# Designing a minibinder against a DUF4254 protein

The target is a DUF4254 domain-containing protein from Alphaproteobacteria, and the sequence used here may be just one domain of it.

Target sequence: MPKDLFHVAPAATFLVANCTALDNAALLLGGPAAQKRLRKLVDELTTAPMLTRRHHRELDALEDLLSLRHVHDEDRIEAARFAAIDPCDPVVEDICMLLDGLQEARKQEIWLV

The starting binder has 82 residues: GETIAEKVLRNDPELFERLKKDPELFRKYVEEELRERYKGTPQTEKRFKRLVKDWLRFDLLVLKKNGASKEFVERVRKEFLR

Structure prediction before any mutation:
Amino acid sequence: MPKDLFHVAPAATFLVANCTALDNAALLLGGPAAQKRLRKLVDELTTAPMLTRRHHRELDALEDLLSLRHVHDEDRIEAARFAAIDPCDPVVEDICMLLDGLQEARKQEIWLV
Amino acid sequence: GETIAEKVLRNDPELFERLKKDPELFRKYVEEELRERYKGTPQTEKRFKRLVKDWLRFDLLVLKKNGASKEFVERVRKEFLR
Repeated sequence: MPKDLFHVAPAATFLVANCTALDNAALLLGGPAAQKRLRKLVDELTTAPMLTRRHHRELDALEDLLSLRHVHDEDRIEAARFAAIDPCDPVVEDICMLLDGLQEARKQEIWLV
Repeated sequence: GETIAEKVLRNDPELFERLKKDPELFRKYVEEELRERYKGTPQTEKRFKRLVKDWLRFDLLVLKKNGASKEFVERVRKEFLR
């Protein structure tokens, strides 16, 4: 079977399949700028034959946002936004699931061999 | 909704004061409460560990608001929240 017939970046598939949830999470954690950045990344990945170094940096940034690693860094936009989240809101578990799924998709995408 | 730390502050202020001073006790208490919460809804170990970190991040806000020292906060961040 030709390798190239079925090449769709697993990260692109994940972003499209979860675009509504990711859109909401990006807006919640990083505001309209993060939401716009996510939408641009989704569009780029759906038309890219291969992921570039810049695409990987964008996916790293998305993963970093979803990780909540910086919510106690007062200089970061997500600190104030995180403080406003209700910890009992289902979105908290959704962010956790999105991070897991993104990480799993990224593990798969470079091994077309 | 009410964080684990807020519930402790309301119901057991002596424990709350202990949590503010002992990062390992804080982490353990939050983890044990979450194990009860997810007892009927199994999680992978990876996802559960991430849920614990996320709840620690929320509860740390409550401890900071209620007088936890900068040293305590930094120790929690360094030891459990990377």

The site on the target combines helices and loops. At one end lie L68, V71 and H72. The middle is largely nonpolar, with F82, A83, P87 and V92, and the far end is a helix bearing E93, C96, D100 and Q103. The binder meets this surface mainly with its fourth helix.

All structures and binding outcomes here are computed predictions, and none has been measured in an assay. Each variant is built on the best design so far, the template, and compared with it.

## G1Y and R57H

Together, G1Y and R57H make for a far worse predicted binder. In the template, the backbone of binder G1 hydrogen bonds to target D86. Binder R57 lies against target L68, V71, H72 and F82, reaching the backbone of S67 and L68 with side-chain hydrogen bonds.

Histidine is shorter and mostly uncharged, so it may fall short of those partners. The variant cannot be placed reliably on the target, however, and either change could be responsible.

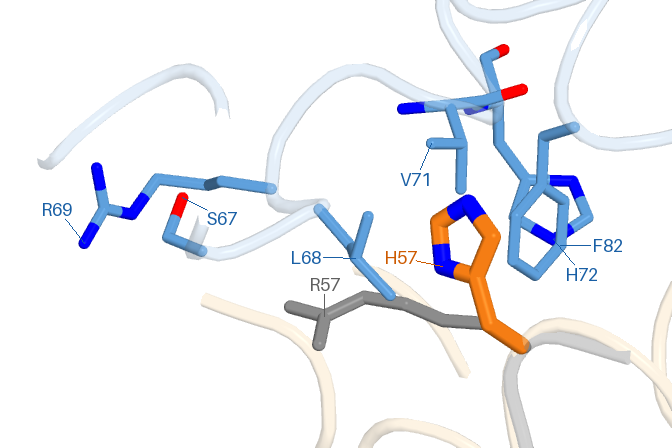
R57H overlaid on the template's pose near target L68, H72 and F82, with the old side chain gray, the new one orange and target residues blue. Here and below, any dashes link polar atoms that lie close in one sampled model; some don't hold up in repeat predictions, and the text doesn't count them.

## K46A and R57D

Predicted affinity for the K46A, R57D variant goes down sharply, and no dependable binding pose emerges. Binder K46 only grazes target D100 and Q103, which makes R57D the likelier cause. Aspartate is short and negative, and it cannot donate hydrogen bonds to backbone carbonyls as arginine does.

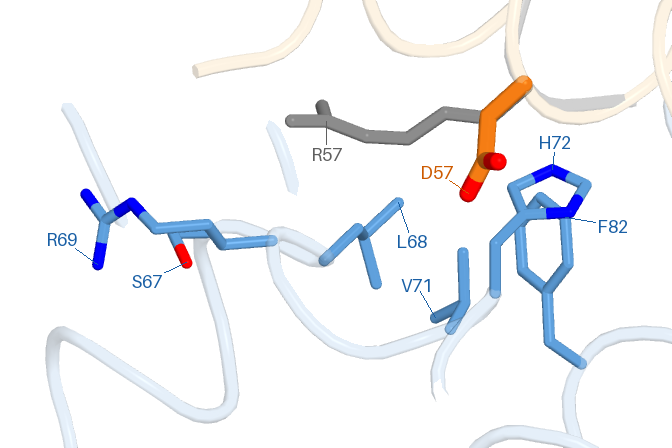
R57D superimposed on the template's pose beside target S67, L68 and H72.

## W55F

If W55F is introduced, binding is predicted to improve. The binder's tryptophan rests on target P87, while the phenylalanine settles against V92. Elsewhere, binder R50 gains a hydrogen bond to target Q103, and binder L51 comes into contact with target E93.

The smaller ring may let the helix seat more snugly while keeping a nonpolar face toward the target. This variant becomes the template.

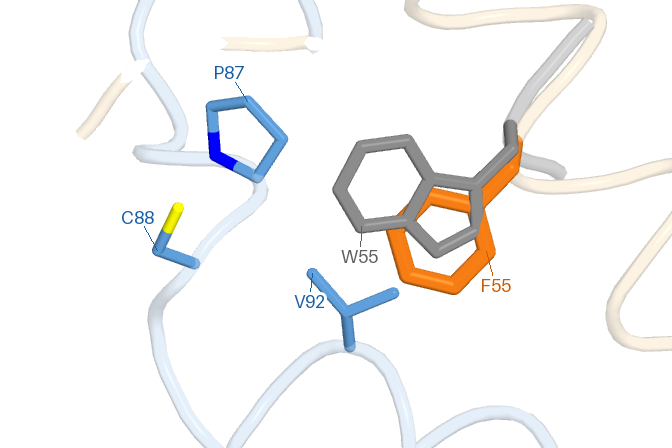
W55F with target P87, C88 and V92.

## K64Y

In the K64Y variant, modelled recognition of the target is much poorer. Binder K64 hydrogen bonds to target H72 and sits near the acidic E74. Tyrosine removes the positive charge and puts a stiff ring in place of a flexible chain. Either could matter, but the predicted complex is too uncertain to show which.

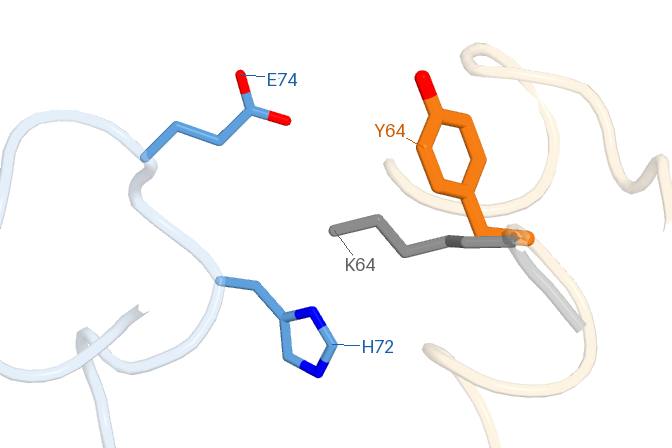
K64Y laid onto the template's pose next to target H72 and E74.

## T3S, R57L and L61I

The prediction places T3S, R57L and L61I together far below the template. Beforehand, binder T3 touches target P87, and binder L61 nestles against target H72, F82 and A83. Leucine at 57 cannot make arginine's side-chain hydrogen bonds, and isoleucine at 61 moves bulk toward the helix backbone. With no trustworthy pose, these effects cannot be separated.

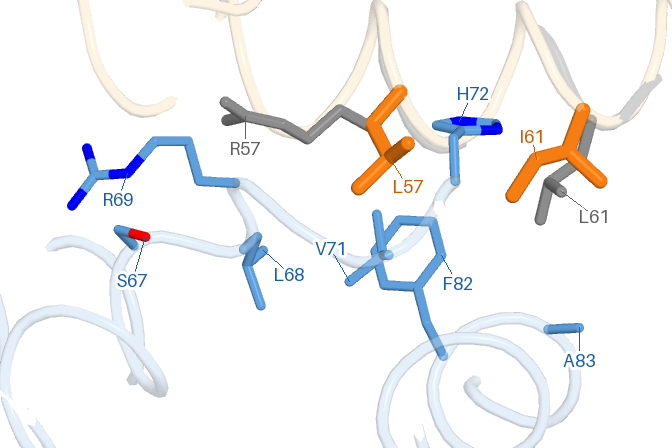
R57L and L61I overlaid on the template's pose around target L68, H72, F82 and A83.

## L61I and R77I

Against the target, L61I with R77I makes for a much worse predicted binder. Binder R77, on the fifth helix, leans on target H72 and forms a salt bridge with target D73, which isoleucine cannot do. Both changes alter the packing around H72, and the variant finds no convincing position on the target.

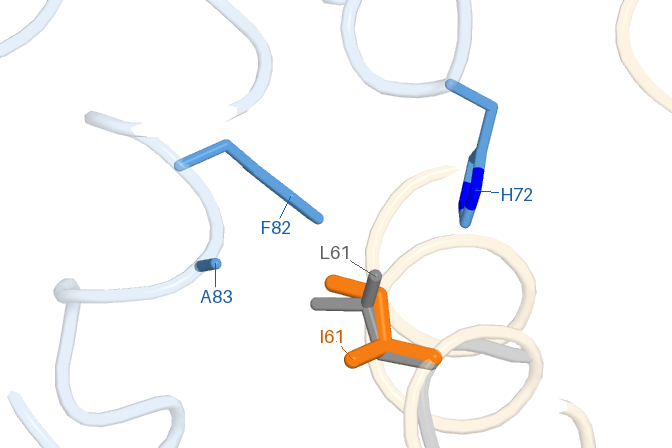
L61I superimposed on the template's pose by target H72, F82 and A83.

## L61I

Predicted affinity for L61I alone drops steeply, again without a reliable pose. This change is therefore enough to account for the previous two results, which say little about its companions.

Leucine and isoleucine are isomers, but isoleucine branches closer to the backbone and favors helices less. In this template, that shape may fit poorly against target H72, F82 and A83.

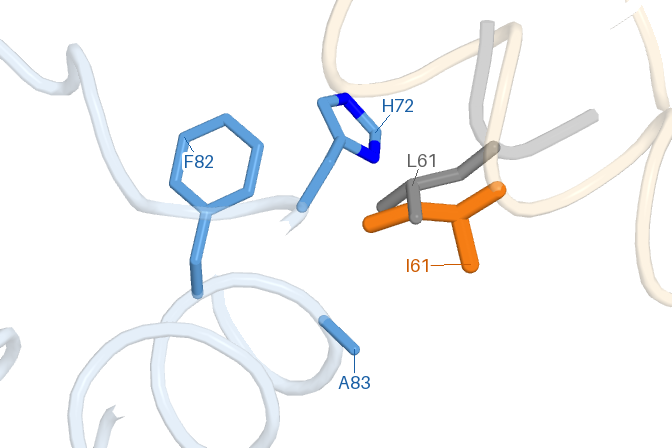
L61I facing target H72, F82 and A83.

## D54F and L61I

If D54F and L61I are introduced together, binding is expected to improve. Binder D54 touches only target L68, whereas F54 spreads across L68, F82, V92, I95 and C96. Binder I61 keeps leucine's partners, target H72, F82 and A83. The gain comes despite lost hydrogen bonds from binder R57 to target S67 and binder K64 to target H72, and the loss of binder L51's contact with target E93.

Only D54F separates this variant from the last, so it accounts for the turnaround. Replacing a carboxylate with an aromatic ring probably suits this greasy patch well enough to make I61 tolerable. Both changes enter the template.

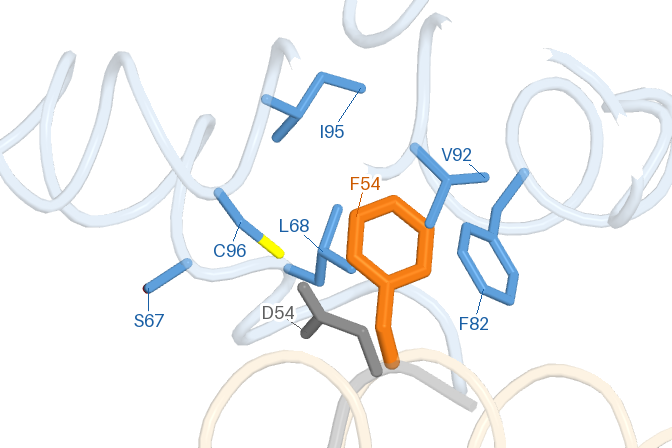
D54F among target L68, F82, V92, I95 and C96.

## R57L

In the R57L variant, predicted recognition is far poorer. Leucine still touches target L68, V71, H72 and F82, but the side-chain hydrogen bond to the L68 backbone is gone, as is the binder's backbone hydrogen bond to H72. Binder F54 also slips away from target F82 and V92, and binder L60 from target H72.

Nonpolar contact alone seems insufficient here. Arginine's polar anchoring may also hold its neighbors in place.

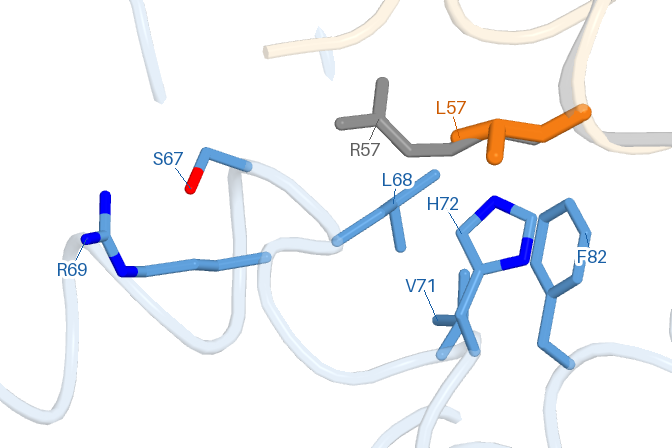
R57L against target L68, V71, H72 and F82.

## F55V and K64Y

The F55V, K64Y pair is predicted to rank far below the template, with no well-defined complex. By now binder F55 covers both target P87 and V92, and binder K64 forms a salt bridge with target E74. Valine offers much less surface, and tyrosine cannot pair charges. Since K64Y was already damaging alone on an earlier template, valine's share is unknown.

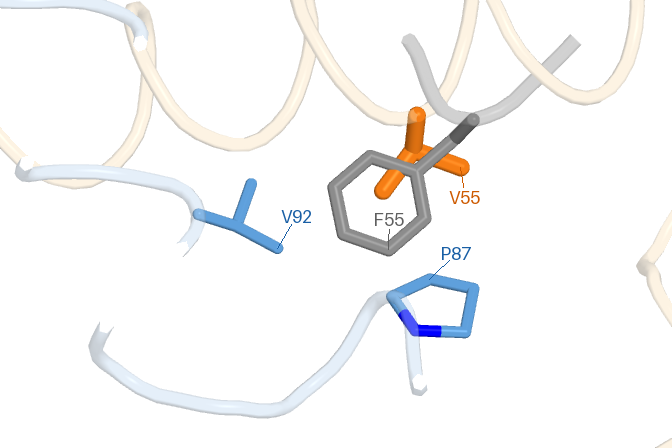
F55V near target P87 and V92.

## R47H, R50A and F55Y

Combining R47H, R50A and F55Y makes for a far worse predicted binder, whose placement is uncertain. In the template, both binder arginines lie over target C96 and form salt bridges with D100. Binder R47 also touches target M97, while R50 touches target L99 and hydrogen bonds to Q103.

The changes strip positive charge from around D100 and add a hydroxyl near the nonpolar P87 and V92. Any of them could contribute.

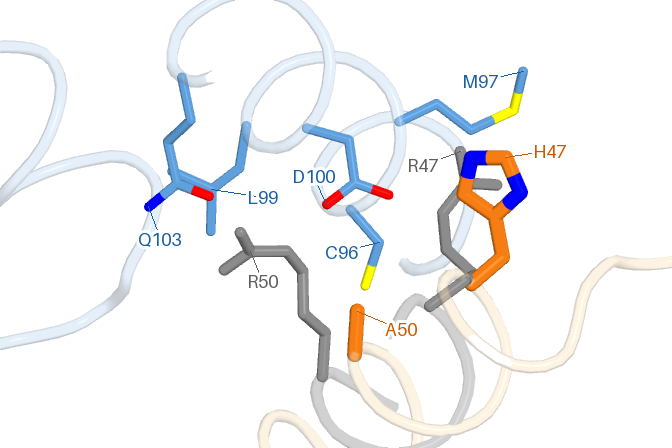
R50A and R47H along the target helix carrying C96, D100 and Q103.

## R47E, L51I and F58R

Predicted affinity for the R47E, L51I, F58R variant falls a long way. Glutamate at 47 would put a negative charge beside target D100, and L51I reshapes a contact with target C96. Arginine at 58 would bring charge to where the binder's phenylalanine meets target F82, I85, P87 and V92. Both charge changes look unfavorable, but there is no credible pose to confirm either explanation.

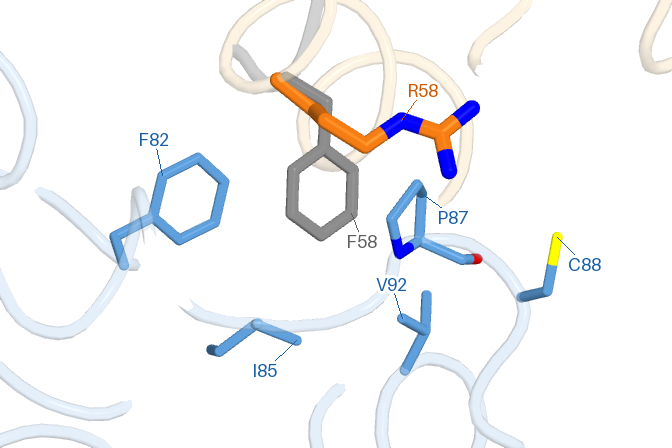
F58R overlaid on the template's pose amid target F82, I85, P87 and V92.

## Y38W and I61H

With Y38W and I61H, binding is predicted to weaken greatly, and the binder has no clear resting place. Binder Y38, on the third helix, lies against target E93 and hydrogen bonds to it. Tryptophan is bulkier and lacks the hydroxyl. Histidine at 61 puts a polar ring where an aliphatic chain meets target H72, F82 and A83. The loss could come from either position.

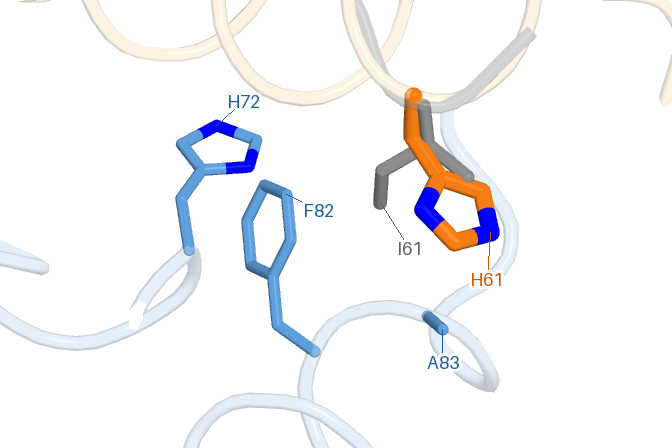
I61H laid onto the template's pose beside target H72, F82 and A83.

## R47Y and R57K

In the R47Y, R57K variant, computed recognition is much poorer. Binder K57 preserves arginine's contacts and adds a hydrogen bond to the backbone of target S67. Binder Y47 stays on target C96 and M97 but loses the salt bridge to D100. Binder F54 shifts off target F82 toward S67 and L99.

The missing salt bridge is a plausible cause, although similar contacts do not prove that lysine is harmless.

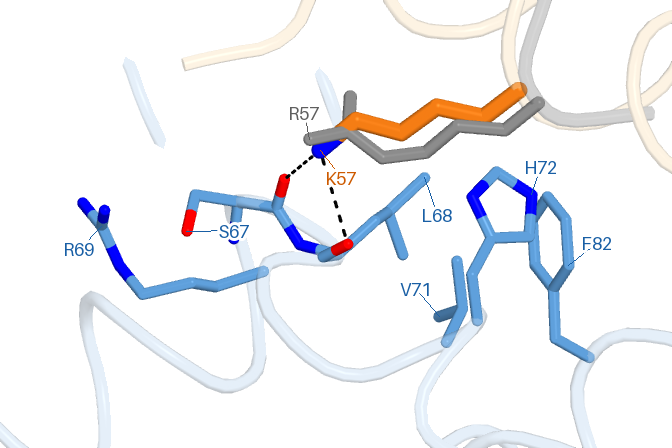
R57K with target S67, L68, V71, H72 and F82.

## E2D, R47Y and R77N

The prediction puts E2D, R47Y and R77N together far below the template. Binder position 2 only brushes the target loop around C88, before and after. Binder Y47 hydrogen bonds to the backbone of target E93 but again gives up the D100 salt bridge. Binder N77 loses the salt bridge to target D73 and hardly reaches H72.

Both R47Y variants fare badly, which casts suspicion on that change without isolating it.

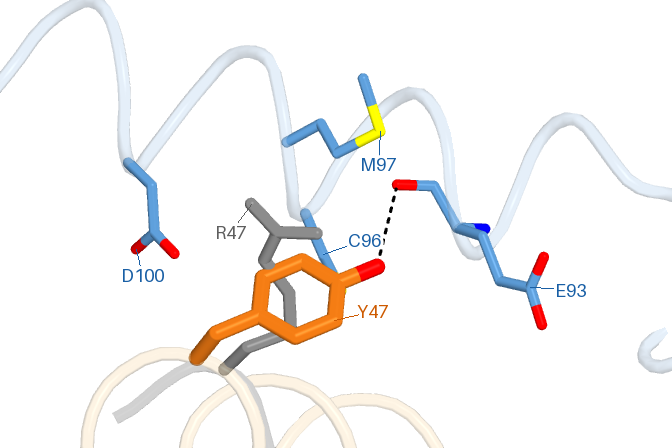
R47Y by target E93, C96, M97 and D100.

## T3S, N11E and R77I

Against the target, T3S, N11E and R77I make for a better predicted binder. Binder S3 still touches target P87, and position 11 has no lasting target contact in either form. Binder I77 keeps the packing on target H72 while dropping the D73 salt bridge, so that charge pair appears dispensable.

Elsewhere, binder K46, L51 and F58 gain contact with target D100, E93 and A83, respectively. Binder F54 leaves target I95 and C96, and F58 leaves target I85. These trades do not clearly explain the gain, and no single change can be credited. All three join the template.

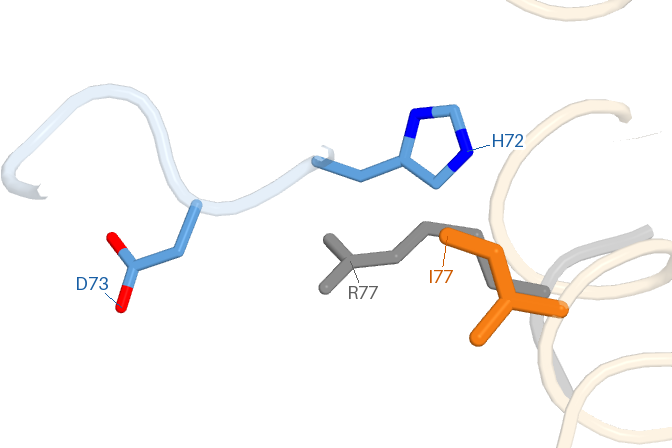
R77I next to target H72 and D73.

## R57M

Predicted affinity for the R57M variant goes down. Methionine keeps the packing on target L68, V71, H72 and F82, along with the backbone hydrogen bond to H72, but cannot hydrogen bond to the L68 backbone. Binder F54 also moves off target F82, and binder F58 off target A83.

The drop is milder than with leucine, though on a different template. A long, flexible chain may mimic arginine's shape while still missing its polar tip. The template is kept.

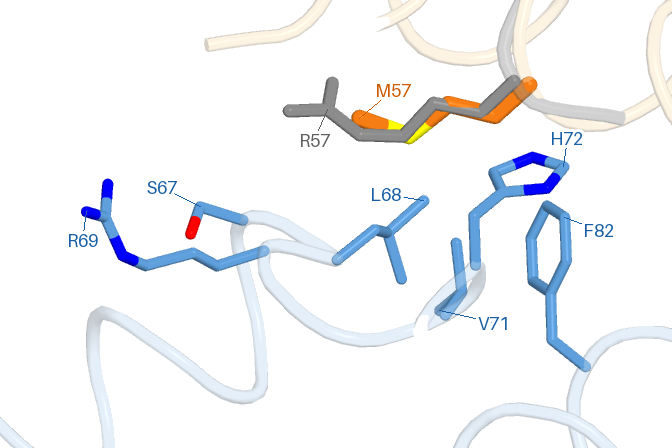
R57M alongside target L68, V71, H72 and F82.

## The final design

The best design carries T3S, N11E, D54F, W55F, L61I and R77I. It is predicted to bind far better than the starting design, with a confidently modelled interface.

Final sequence: GESIAEKVLREDPELFERLKKDPELFRKYVEEELRERYKGTPQTEKRFKRLVKFFLRFDLIVLKKNGASKEFVERVIKEFLR

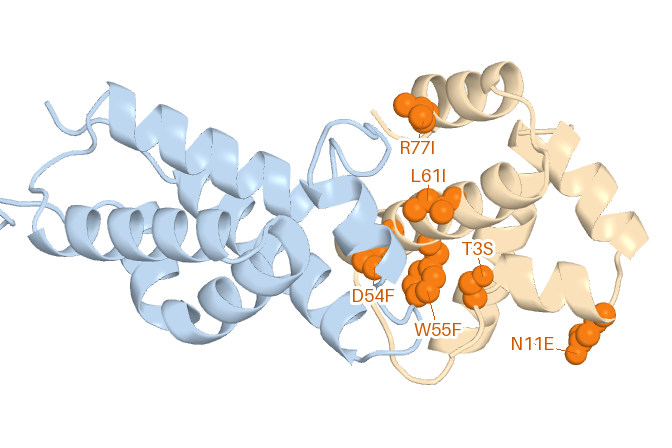
The final complex, with the target pale blue, the binder pale orange and the side chains that differ from the start shown as orange spheres.

## What this target wants from a binder

The predictions favor a helix with a nonpolar center and positively charged flanks. Phenylalanines at binder positions 54, 55 and 58 cover target L68, F82, A83, P87 and V92, with the clearest evidence at 54 and 55. Position 61 appears to need an aliphatic chain against target H72, F82 and A83, and isoleucine is favored only in the company of F54.

At binder position 57, the predictions favor arginine, which both packs against the target loop and hydrogen bonds to its backbone. Leucine and methionine are best avoided there. Lysine at 64, near target H72 and E74, is preferred to tyrosine. Binder R47 and R50 beside target D100, and binder Y38 on target E93, are also worth keeping, though they were changed only in combinations. Position 77 can be nonpolar and simply rest on target H72.

More tentatively, the predictions argue against putting charge into the nonpolar center or removing positive charge from around target D100.